Worked problems on a nanobody against a TOBE domain-containing protein

The surface that the binder covers is mixed. Greasy side chains from the strands and one chain end lie beside a basic patch, an acidic side chain and a flexible, charged loop. A good partner therefore has to satisfy both oily and charged neighbours. The target is a TOBE domain-containing protein from Rhodobacterales, and the binder is a nanobody, a single antibody domain that usually binds through three loops, CDR1 to CDR3. Structures and binding effects here are all computed, and plausible as they may be, none has been measured.

Target sequence: MNFLSVTKTADRLMFGDGQSVAASGKLAELPNGNYMAGFRPNHLEIAKHSPDALEFTATLSVTEITGSETFVHLDHHGERWVGLIHGVHSLDIGKPITVHLDPSHVYIFGEDGRLFAPASYALAA
Starting nanobody sequence: QVQLQESGGGLVQPGGSLRLSCAASGSTSGISSMGWYRQVPGKERELVATIVINFPNLFADSARGRFTISRGNAKNTVYLQMNNLKPEDTAVYYCWSEGIGHGELETWGQGTQVTVSS

A model of the two together, with the target as the first chain:
């Protein structure tokens, strides 16, 4: 699982780069303060598939191609991220890459590791 | 490829204890996290607890103070100690692992039933 520091401020979760999402449901009840967002590697995407997707720029350090999928190892502001993307991609080691993350796939943890909000998988009806 | 084998489930009275074990085998050098999820029929699998390299252990609010996750002497075994069990803890418990490189992103065990009933 990848992690990202976030801040709860009133009715929003702030990602520190100007991006934010509404804190609804259980998240709306969280005290203001610092939290950890967690997300799984297979939810990082190179293409934007939703208008609401978060966007991050990270530096690519390693790639590993496994059949029809590619593991990417990223450095995002000193944090190590792993993505599992579909297909074989021509990516330059040591260069910036833009990745996307649907907020519905994000877990919210306290700094002590306590889960406050599970990921909400949008299942097609 | 990683293979996970759970054990230690069963029937227990409310207030009782169980210890679940999960042993990983195969290509385990790339495992970065191991832990437990549980599933009640008709609901999604939910996090119970995980050990994450260089990070605090992650755990569900419902597990806080009652459950402890630990690693065995062999690095490829994790335990879930469940104390003060409640009927709402009744579920299938799945061992889970997450790897970085060398094949699969994640692997699930076959599951072990935990039933808390008088």
């Amino acid at each position: 699982m990848n992690f990202l520091s976030v801040t709860k401020t009133a009715d929003r979760l702030m990602f520190g780069d100007g991006q934010s999402v509404a804190a609804s449901g259980k998240l709306a009840e969280l005290p203001n303060g610092n939290y950890m967002a967690g997300f799984r590697p297979n939810h990082l995407e190179i293409a934007k598939h939703s208008p609401d997707a978060l966007e991050f720029t990270a530096t690519l350090s390693v790639t590993e191609i496994t059949g029809s999928e590619t593991f990417v190892h990223l450095d995002h502001h000193g944090e190590r991220w792993v993505g599992l993307i579909h297909g074989v991609h021509s990516l330059d080691i040591g260069k910036p890459i833009t990745v996307h993350l649907d907020p519905s796939h994000v877990y919210i943890f306290g700094e002590d590791g306590r889960l406050f909000a599970p990921a909400s998988y949008a299942l097609a009806a | 490829q990683v293979q996970l084998q759970e054990s230690g489930g069963g029937l227990v009275q409310p207030g009782g204890s169980l210890r679940l074990s999960c042993a990983a085998s195969g290509s385990t050098s790339g495992i970065s996290s191991m832990g437990w999820y549980r599933q009640v029929p008709g609901k999604e699998r939910e996090l119970v607890a995980t050990i994450v390299i260089n990070f605090p252990n992650l755990f569900a609010d419902s597990a806080r103070g009652r459950f402890t996750i630990s690693r065995g002497n062999a690095k490829n075994t994790v335990y879930l100690q469940m104390n003060n069990l409640k009927p709402e803890d009744t579920a299938v418990y799945y061992c889970w692992s997450e790897g970085i490189g060398h094949g699969e992103l994640e692997t699930w065990g076959q599951g072990t039933q935990v039933t808390v009933s008088s």

Numbering runs sequentially along each chain. On the target, Met1, Phe3 and Phe109 are greasy, Arg40 and Arg114 are basic, and Glu79 is acidic. The starting nanobody is the first reference, and the model finds no reliable placement for it on the target.

1. Q: Residue 101 lies in CDR3, where the reference has a glycine, which has no side chain. Is the p.Gly101Leu mutant better, worse or a tie?
A: Tie, as predicted. The substitution adds a greasy side chain, but neither version is placed reliably, so there are no dependable contacts to explain the result. The reference stays as it is.

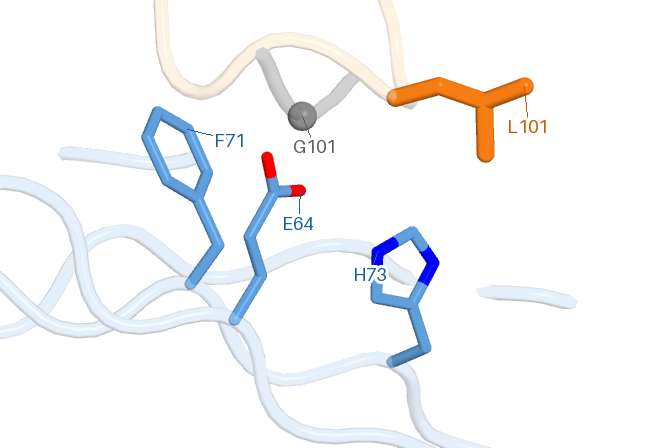
Close-up of p.Gly101Leu, with the old side chain gray, the new one orange and target residues Glu64, Phe71 and His73 blue. In every panel, a dashed line is a polar contact in that particular model; the text counts only contacts that most of the models share.

2. Q: Residues 55 and 56 are neighbours in CDR2. How is the effect of p.Phe55Leu/p.Pro56Tyr on binding to the target classified: increased, decreased or unchanged?
A: Decreased, by prediction. One substitution trades an aromatic ring for a smaller greasy chain, and the other puts a ring where proline was. Without a trustworthy pose before or after, the contacts cannot say why, or which change matters. The reference is kept.

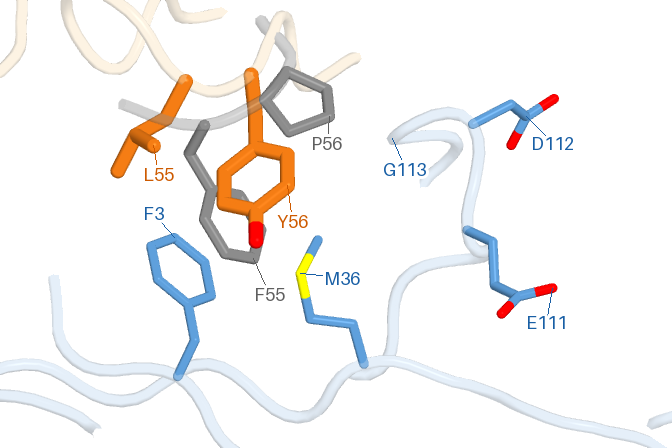
Close-up of p.Phe55Leu/p.Pro56Tyr, with target residues Phe3, Met36, Glu111, Asp112 and Gly113.

3. Q: The next mutant changes CDR1 and CDR3 together, as p.Ser33Glu/p.His102Ser. Has binding to the target improved over the reference?
A: Yes, predicted binding improves, and by a large margin. A confident pose now appears, in which the Glu33 side chain hydrogen-bonds to the backbone of target Met1. Ser102 makes no lasting contact with the target. That points towards Glu33, but the pair alone cannot divide the credit. This mutant becomes the reference.

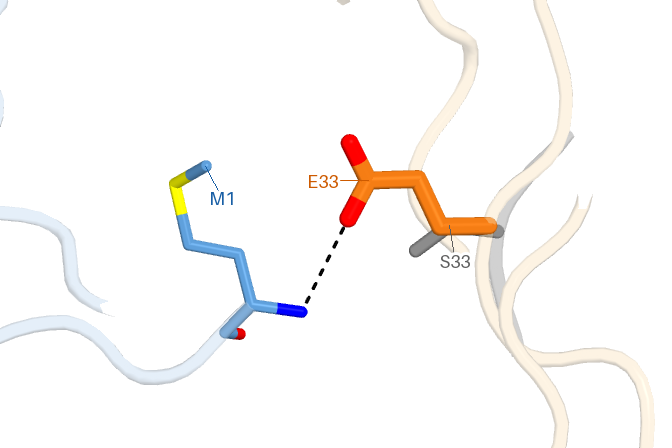
Close-up of p.Ser33Glu, with target residue Met1.

4. Q: Glu33 in CDR1 is now cut back to a small, uncharged side chain. Is p.Glu33Ala positive, negative or null for affinity?
A: Negative, most likely, and the predicted loss is large. The hydrogen bond to Met1's backbone goes, and so does the reliable pose. Alanine has no polar group in its side chain to replace that bond, which probably explains the loss. Since Ser102 is still present, it evidently cannot make up for losing Glu33. The reference keeps Glu33.

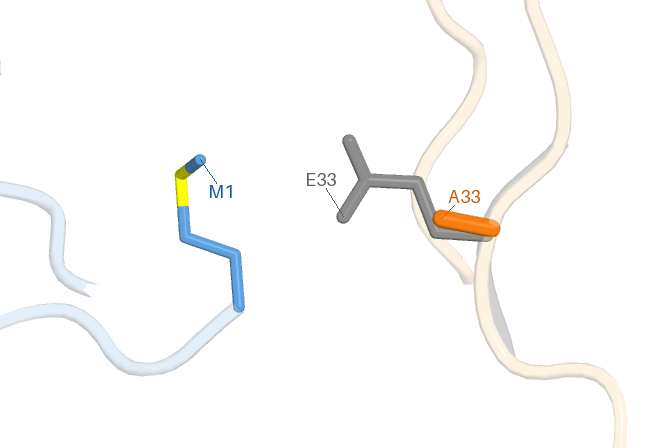
Close-up of p.Glu33Ala, with target residue Met1.

5. Q: Phe55 in CDR2 can now be examined in a confident pose, and by itself. Is the p.Phe55Leu mutant better, worse or a tie?
A: Worse, in the prediction. Phe55 rests against target Phe3 and Met36, whereas Leu55 reaches only Phe3. The likely reason is size: leucine stays greasy but offers less surface than a phenyl ring. The reference keeps Phe55.

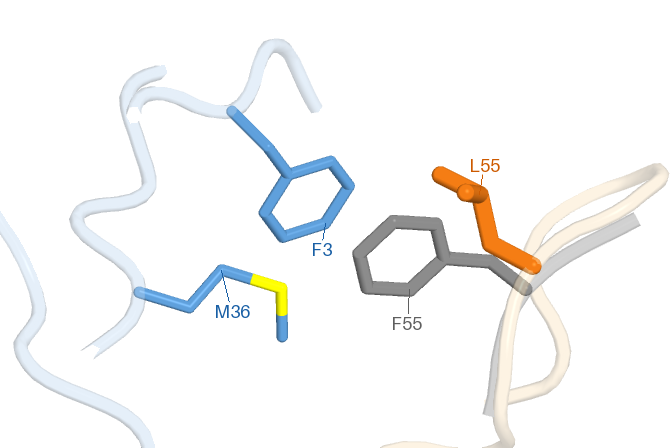
Close-up of p.Phe55Leu, with target residues Phe3 and Met36.

6. Q: Two CDR3 glycines, neither in steady contact with the target, are replaced together. How is the effect of p.Gly99Asn/p.Gly101Leu on binding classified: increased, decreased or unchanged?
A: Increased, by prediction. Asn99 grazes target Phe71, and Leu101 lightly meets Glu64, Phe71 and His73. Between them, the backbone of Ile100 gains a hydrogen bond to His73. The new side chains touch so lightly that the gain may owe something to a resettled loop, and the two substitutions are not separated. This mutant is the new reference.

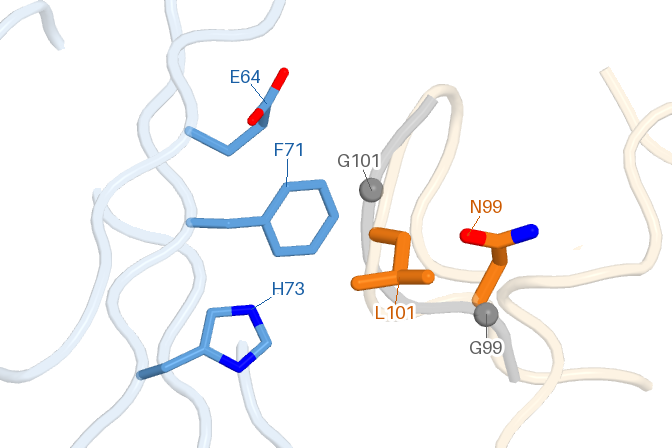
Close-up of p.Gly99Asn/p.Gly101Leu, with target residues Glu64, Phe71 and His73.

7. Q: Leu101 gives way to another greasy side chain of similar size. Has the p.Leu101Met mutant improved binding to the target over the reference?
A: No, predicted binding is on a par. Met101 makes the same light contacts with Glu64, Phe71 and His73 as Leu101 does. The site probably accepts either because both are greasy and close in size. The reference keeps Leu101.

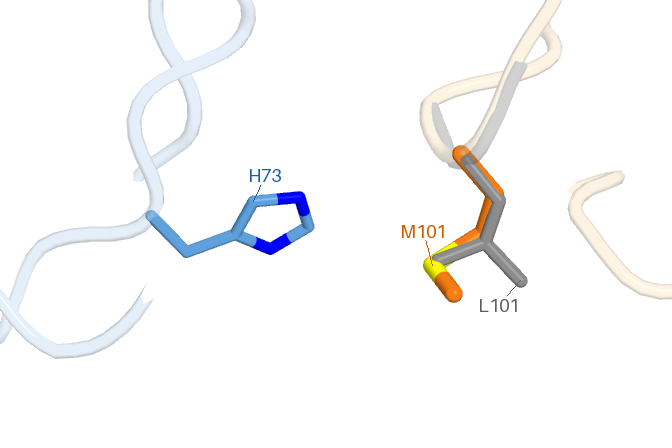
Close-up of p.Leu101Met, with target residue His73.

8. Q: Glu98 in CDR3 is shortened by one carbon, with its negative charge retained. Is p.Glu98Asp positive, negative or null for affinity?
A: Negative, most likely, with a large predicted loss. Glu98 hydrogen-bonds to Met1's backbone, forms a salt bridge with Arg40 and lies against Pro41. Asp98 keeps only the hydrogen bond, probably because it is shorter. Nearby, binder Leu105 gains Phe71 and Val82 but leaves Asn42, which does not rescue the mutant. The reference keeps Glu98.

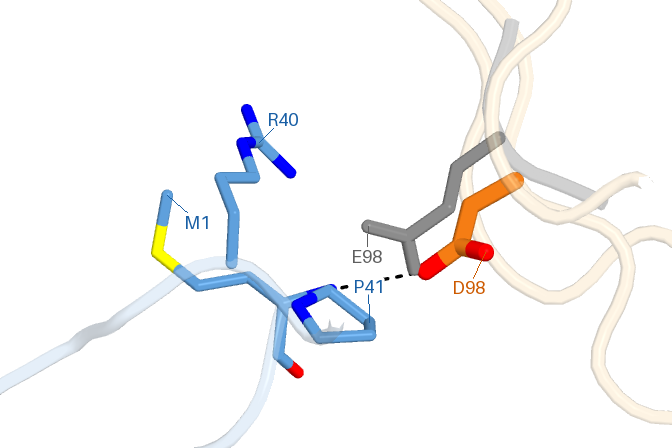
Close-up of p.Glu98Asp, with target residues Met1, Arg40 and Pro41.

9. Q: The same shortening is now joined by a change in CDR2. Is the p.Phe55Thr/p.Glu98Asp mutant better, worse or a tie?
A: Worse, and far worse, in the prediction. The reference has Phe55 against Phe3 and Met36, and Glu98 bound to Met1, Arg40 and Pro41; the mutant has no dependable pose at all. Asp98 alone is already predicted to be very costly, so the share due to the small, polar Thr55 remains unknown. The reference stands.

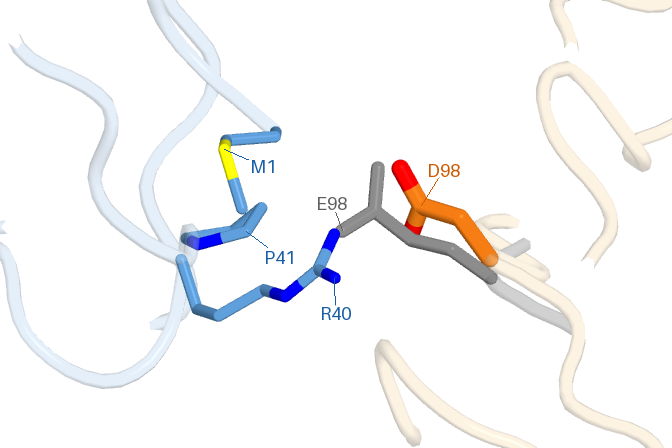
Close-up of p.Glu98Asp, with the mutant laid onto the earlier design's pose and target residues Met1, Arg40 and Pro41.

10. Q: Glu98 now loses its charge but stays fairly large. How is the effect of p.Glu98Leu on binding classified: increased, decreased or unchanged?
A: Decreased, by prediction, though not as severely as with aspartate. Leu98 still touches Pro41 but gives up the hydrogen bond to Met1 and the salt bridge with Arg40, as expected of an uncharged, greasy side chain. Leu105 gains Phe71. The contacts do not settle why aspartate, which keeps one polar bond, fares worse than leucine. Glu98 stays in the reference.

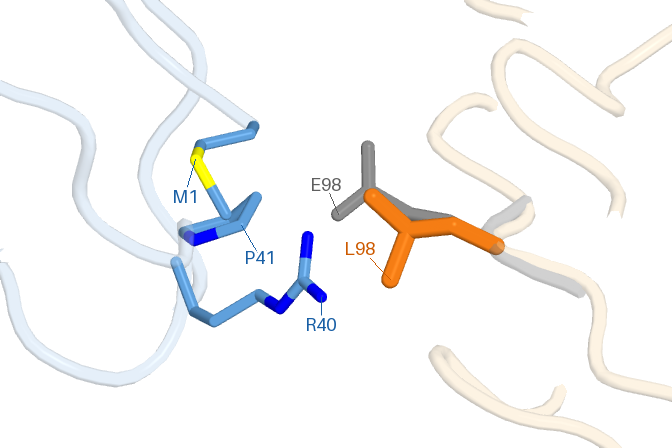
Close-up of p.Glu98Leu, with target residues Met1, Arg40 and Pro41.

11. Q: One substitution brings a positive charge to CDR2, and the other puts proline in CDR3. Has the p.Phe55Arg/p.Ile100Pro mutant improved binding over the reference?
A: No, predicted binding is on a par. Arg55 keeps Phe3, loses Met36 and gains a salt bridge with Glu79. Pro100 still meets Val82 but lacks Ile100's backbone hydrogen bond to His73. Glu98 also loses its salt bridge with Arg40, and Leu105 loses Asn42. Gains and losses may cancel, but the pair does not show which substitution does what. The reference is unchanged.

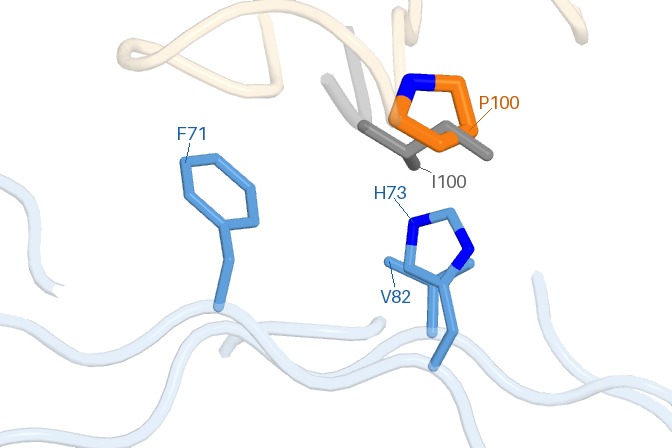
Close-up of p.Ile100Pro, with target residues Phe71, His73 and Val82.

12. Q: Both acidic residues facing the basic patch are altered together. Is p.Glu33Leu/p.Glu98Asp positive, negative or null for affinity?
A: Negative, most likely, and the predicted drop is large. In the reference, Glu33 and Glu98 each hydrogen-bond to Met1's backbone and form a salt bridge with Arg40. The mutant has no reliable pose. Asp98 is damaging by itself in the prediction, so the cost of Leu33 cannot be read from this pair. Both glutamates remain in the reference.

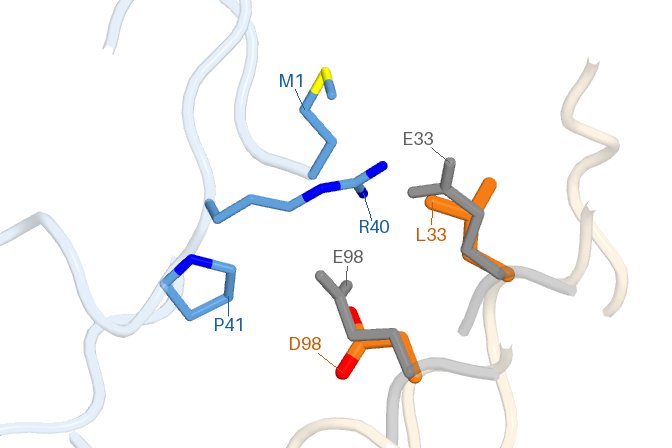
Close-up of p.Glu33Leu/p.Glu98Asp, with the mutant laid onto the earlier design's pose and target residues Met1, Arg40 and Pro41.

13. Q: Leu58 in CDR2 is replaced by a more polar ring. Is the p.Leu58His mutant better, worse or a tie?
A: Worse, by a wide margin, in the prediction. Leu58 nestles among Met1, Phe3, Phe109 and Gly113, and with His58 the confident pose disappears. A polar ring probably suits these mostly greasy neighbours poorly. The reference keeps Leu58.

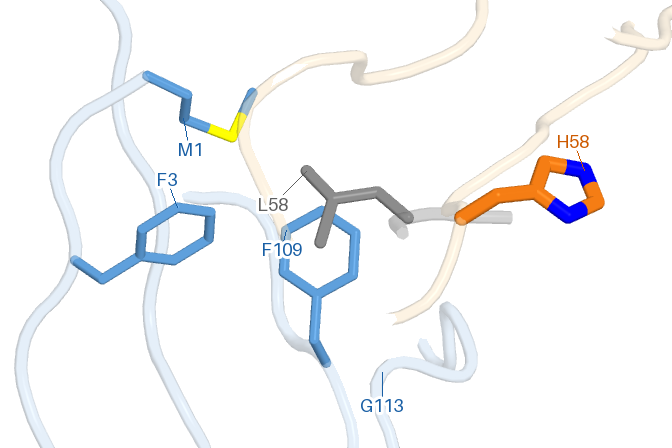
Close-up of p.Leu58His, with target residues Met1, Phe3, Phe109 and Gly113.

14. Q: Glu33 is exchanged for a side chain that is polar but shorter and uncharged. How is the effect of p.Glu33Asn on binding classified: increased, decreased or unchanged?
A: Decreased, and strongly so, by prediction. Glu33's hydrogen bond to Met1 and salt bridge with Arg40 have no dependable replacement, and the pose is lost. Polarity alone seems insufficient here; asparagine has no charge with which to pair with Arg40. The reference keeps Glu33.

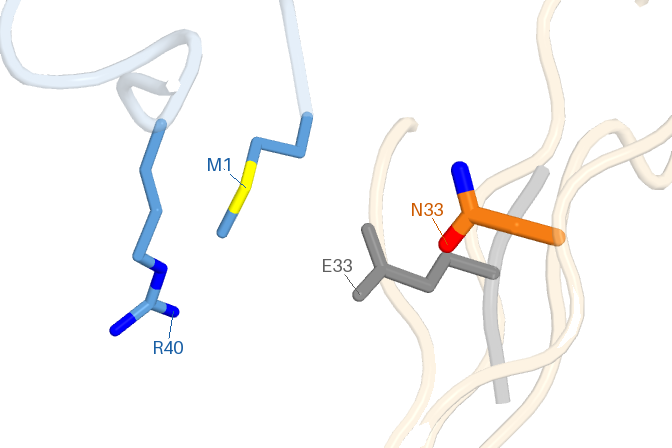
Close-up of p.Glu33Asn, with target residues Met1 and Arg40.

15. Q: A greasy residue at 33 is now combined with arginine at 55. Has the p.Glu33Met/p.Phe55Arg mutant improved binding over the reference?
A: No, predicted binding is on a par. Met33 touches Met1 but gives up Glu33's hydrogen bond and salt bridge. Arg55 stays on Phe3, leaves Met36 and pairs with Glu79. Elsewhere, Glu44 gains Ala124 while Leu47 loses Leu115. A gain at 55 may be offsetting a loss at 33, but this pair cannot prove it. The reference holds.

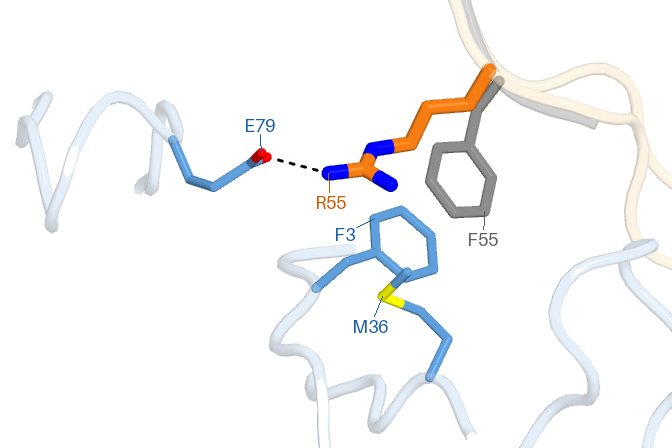
Close-up of p.Phe55Arg, with target residues Phe3, Met36 and Glu79.

16. Q: Arginine at 55 is finally tried without a partner. Is p.Phe55Arg positive, negative or null for affinity?
A: Positive, most likely. Arg55 gives up Met36, keeps Phe3 and adds a salt bridge with Glu79, and the opposite charges plausibly account for the predicted gain. Against the same reference, both earlier pairs containing Arg55 only tie, which suggests that Pro100 and Met33 each carry a cost beside it. This mutant becomes the reference.

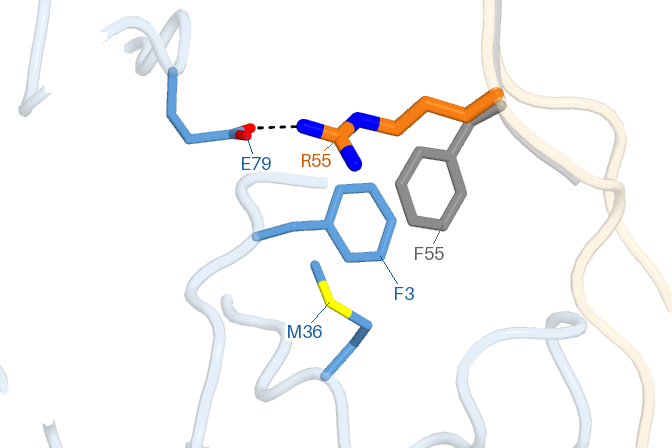
Close-up of p.Phe55Arg, with target residues Phe3, Met36 and Glu79.

The last reference is the best design overall. It combines Glu33, Arg55, Asn99, Leu101 and Ser102, and is predicted to bind far better than the starting nanobody.

Final nanobody sequence: QVQLQESGGGLVQPGGSLRLSCAASGSTSGISEMGWYRQVPGKERELVATIVINRPNLFADSARGRFTISRGNAKNTVYLQMNNLKPEDTAVYYCWSENILSGELETWGQGTQVTVSS

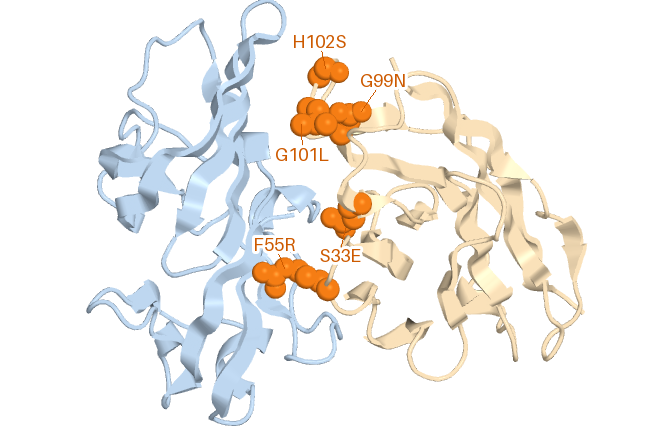
The whole final complex, with the target pale blue, the binder pale orange and the side chains that differ from the start as orange spheres.

What does this target want from a binder? The predictions favor long, acidic side chains at 33 and 98, where glutamate can reach both Met1's backbone and Arg40. Alanine and asparagine at 33, and aspartate at 98, are the replacements to avoid most; leucine at 98 also costs binding. Methionine at 33 only ties, and only alongside Arg55.

Position 58 calls for a greasy side chain among Met1, Phe3 and Phe109, and histidine is a poor choice there. Position 55 favors arginine, which touches Phe3 and pairs with Glu79; phenylalanine is next best, and leucine is weaker. In CDR3, asparagine at 99 with leucine at 101 helps as a pair, and methionine can stand in for that leucine. Ile100's backbone bond to His73 looks worth keeping, though proline there was tried only together with Arg55. The separate value of Ser102 remains open.

Other modelled contacts fill out the interface without having been tested by substitution: Leu47 on Phe109 and Leu115, Phe59 along the loop from Asp112 to Leu115, Asp61 paired with Arg114, and Leu105 against Pro41, Asn42 and Leu84. Arg64 sits close to the like-charged Arg114, so adding more positive charge there looks unwise.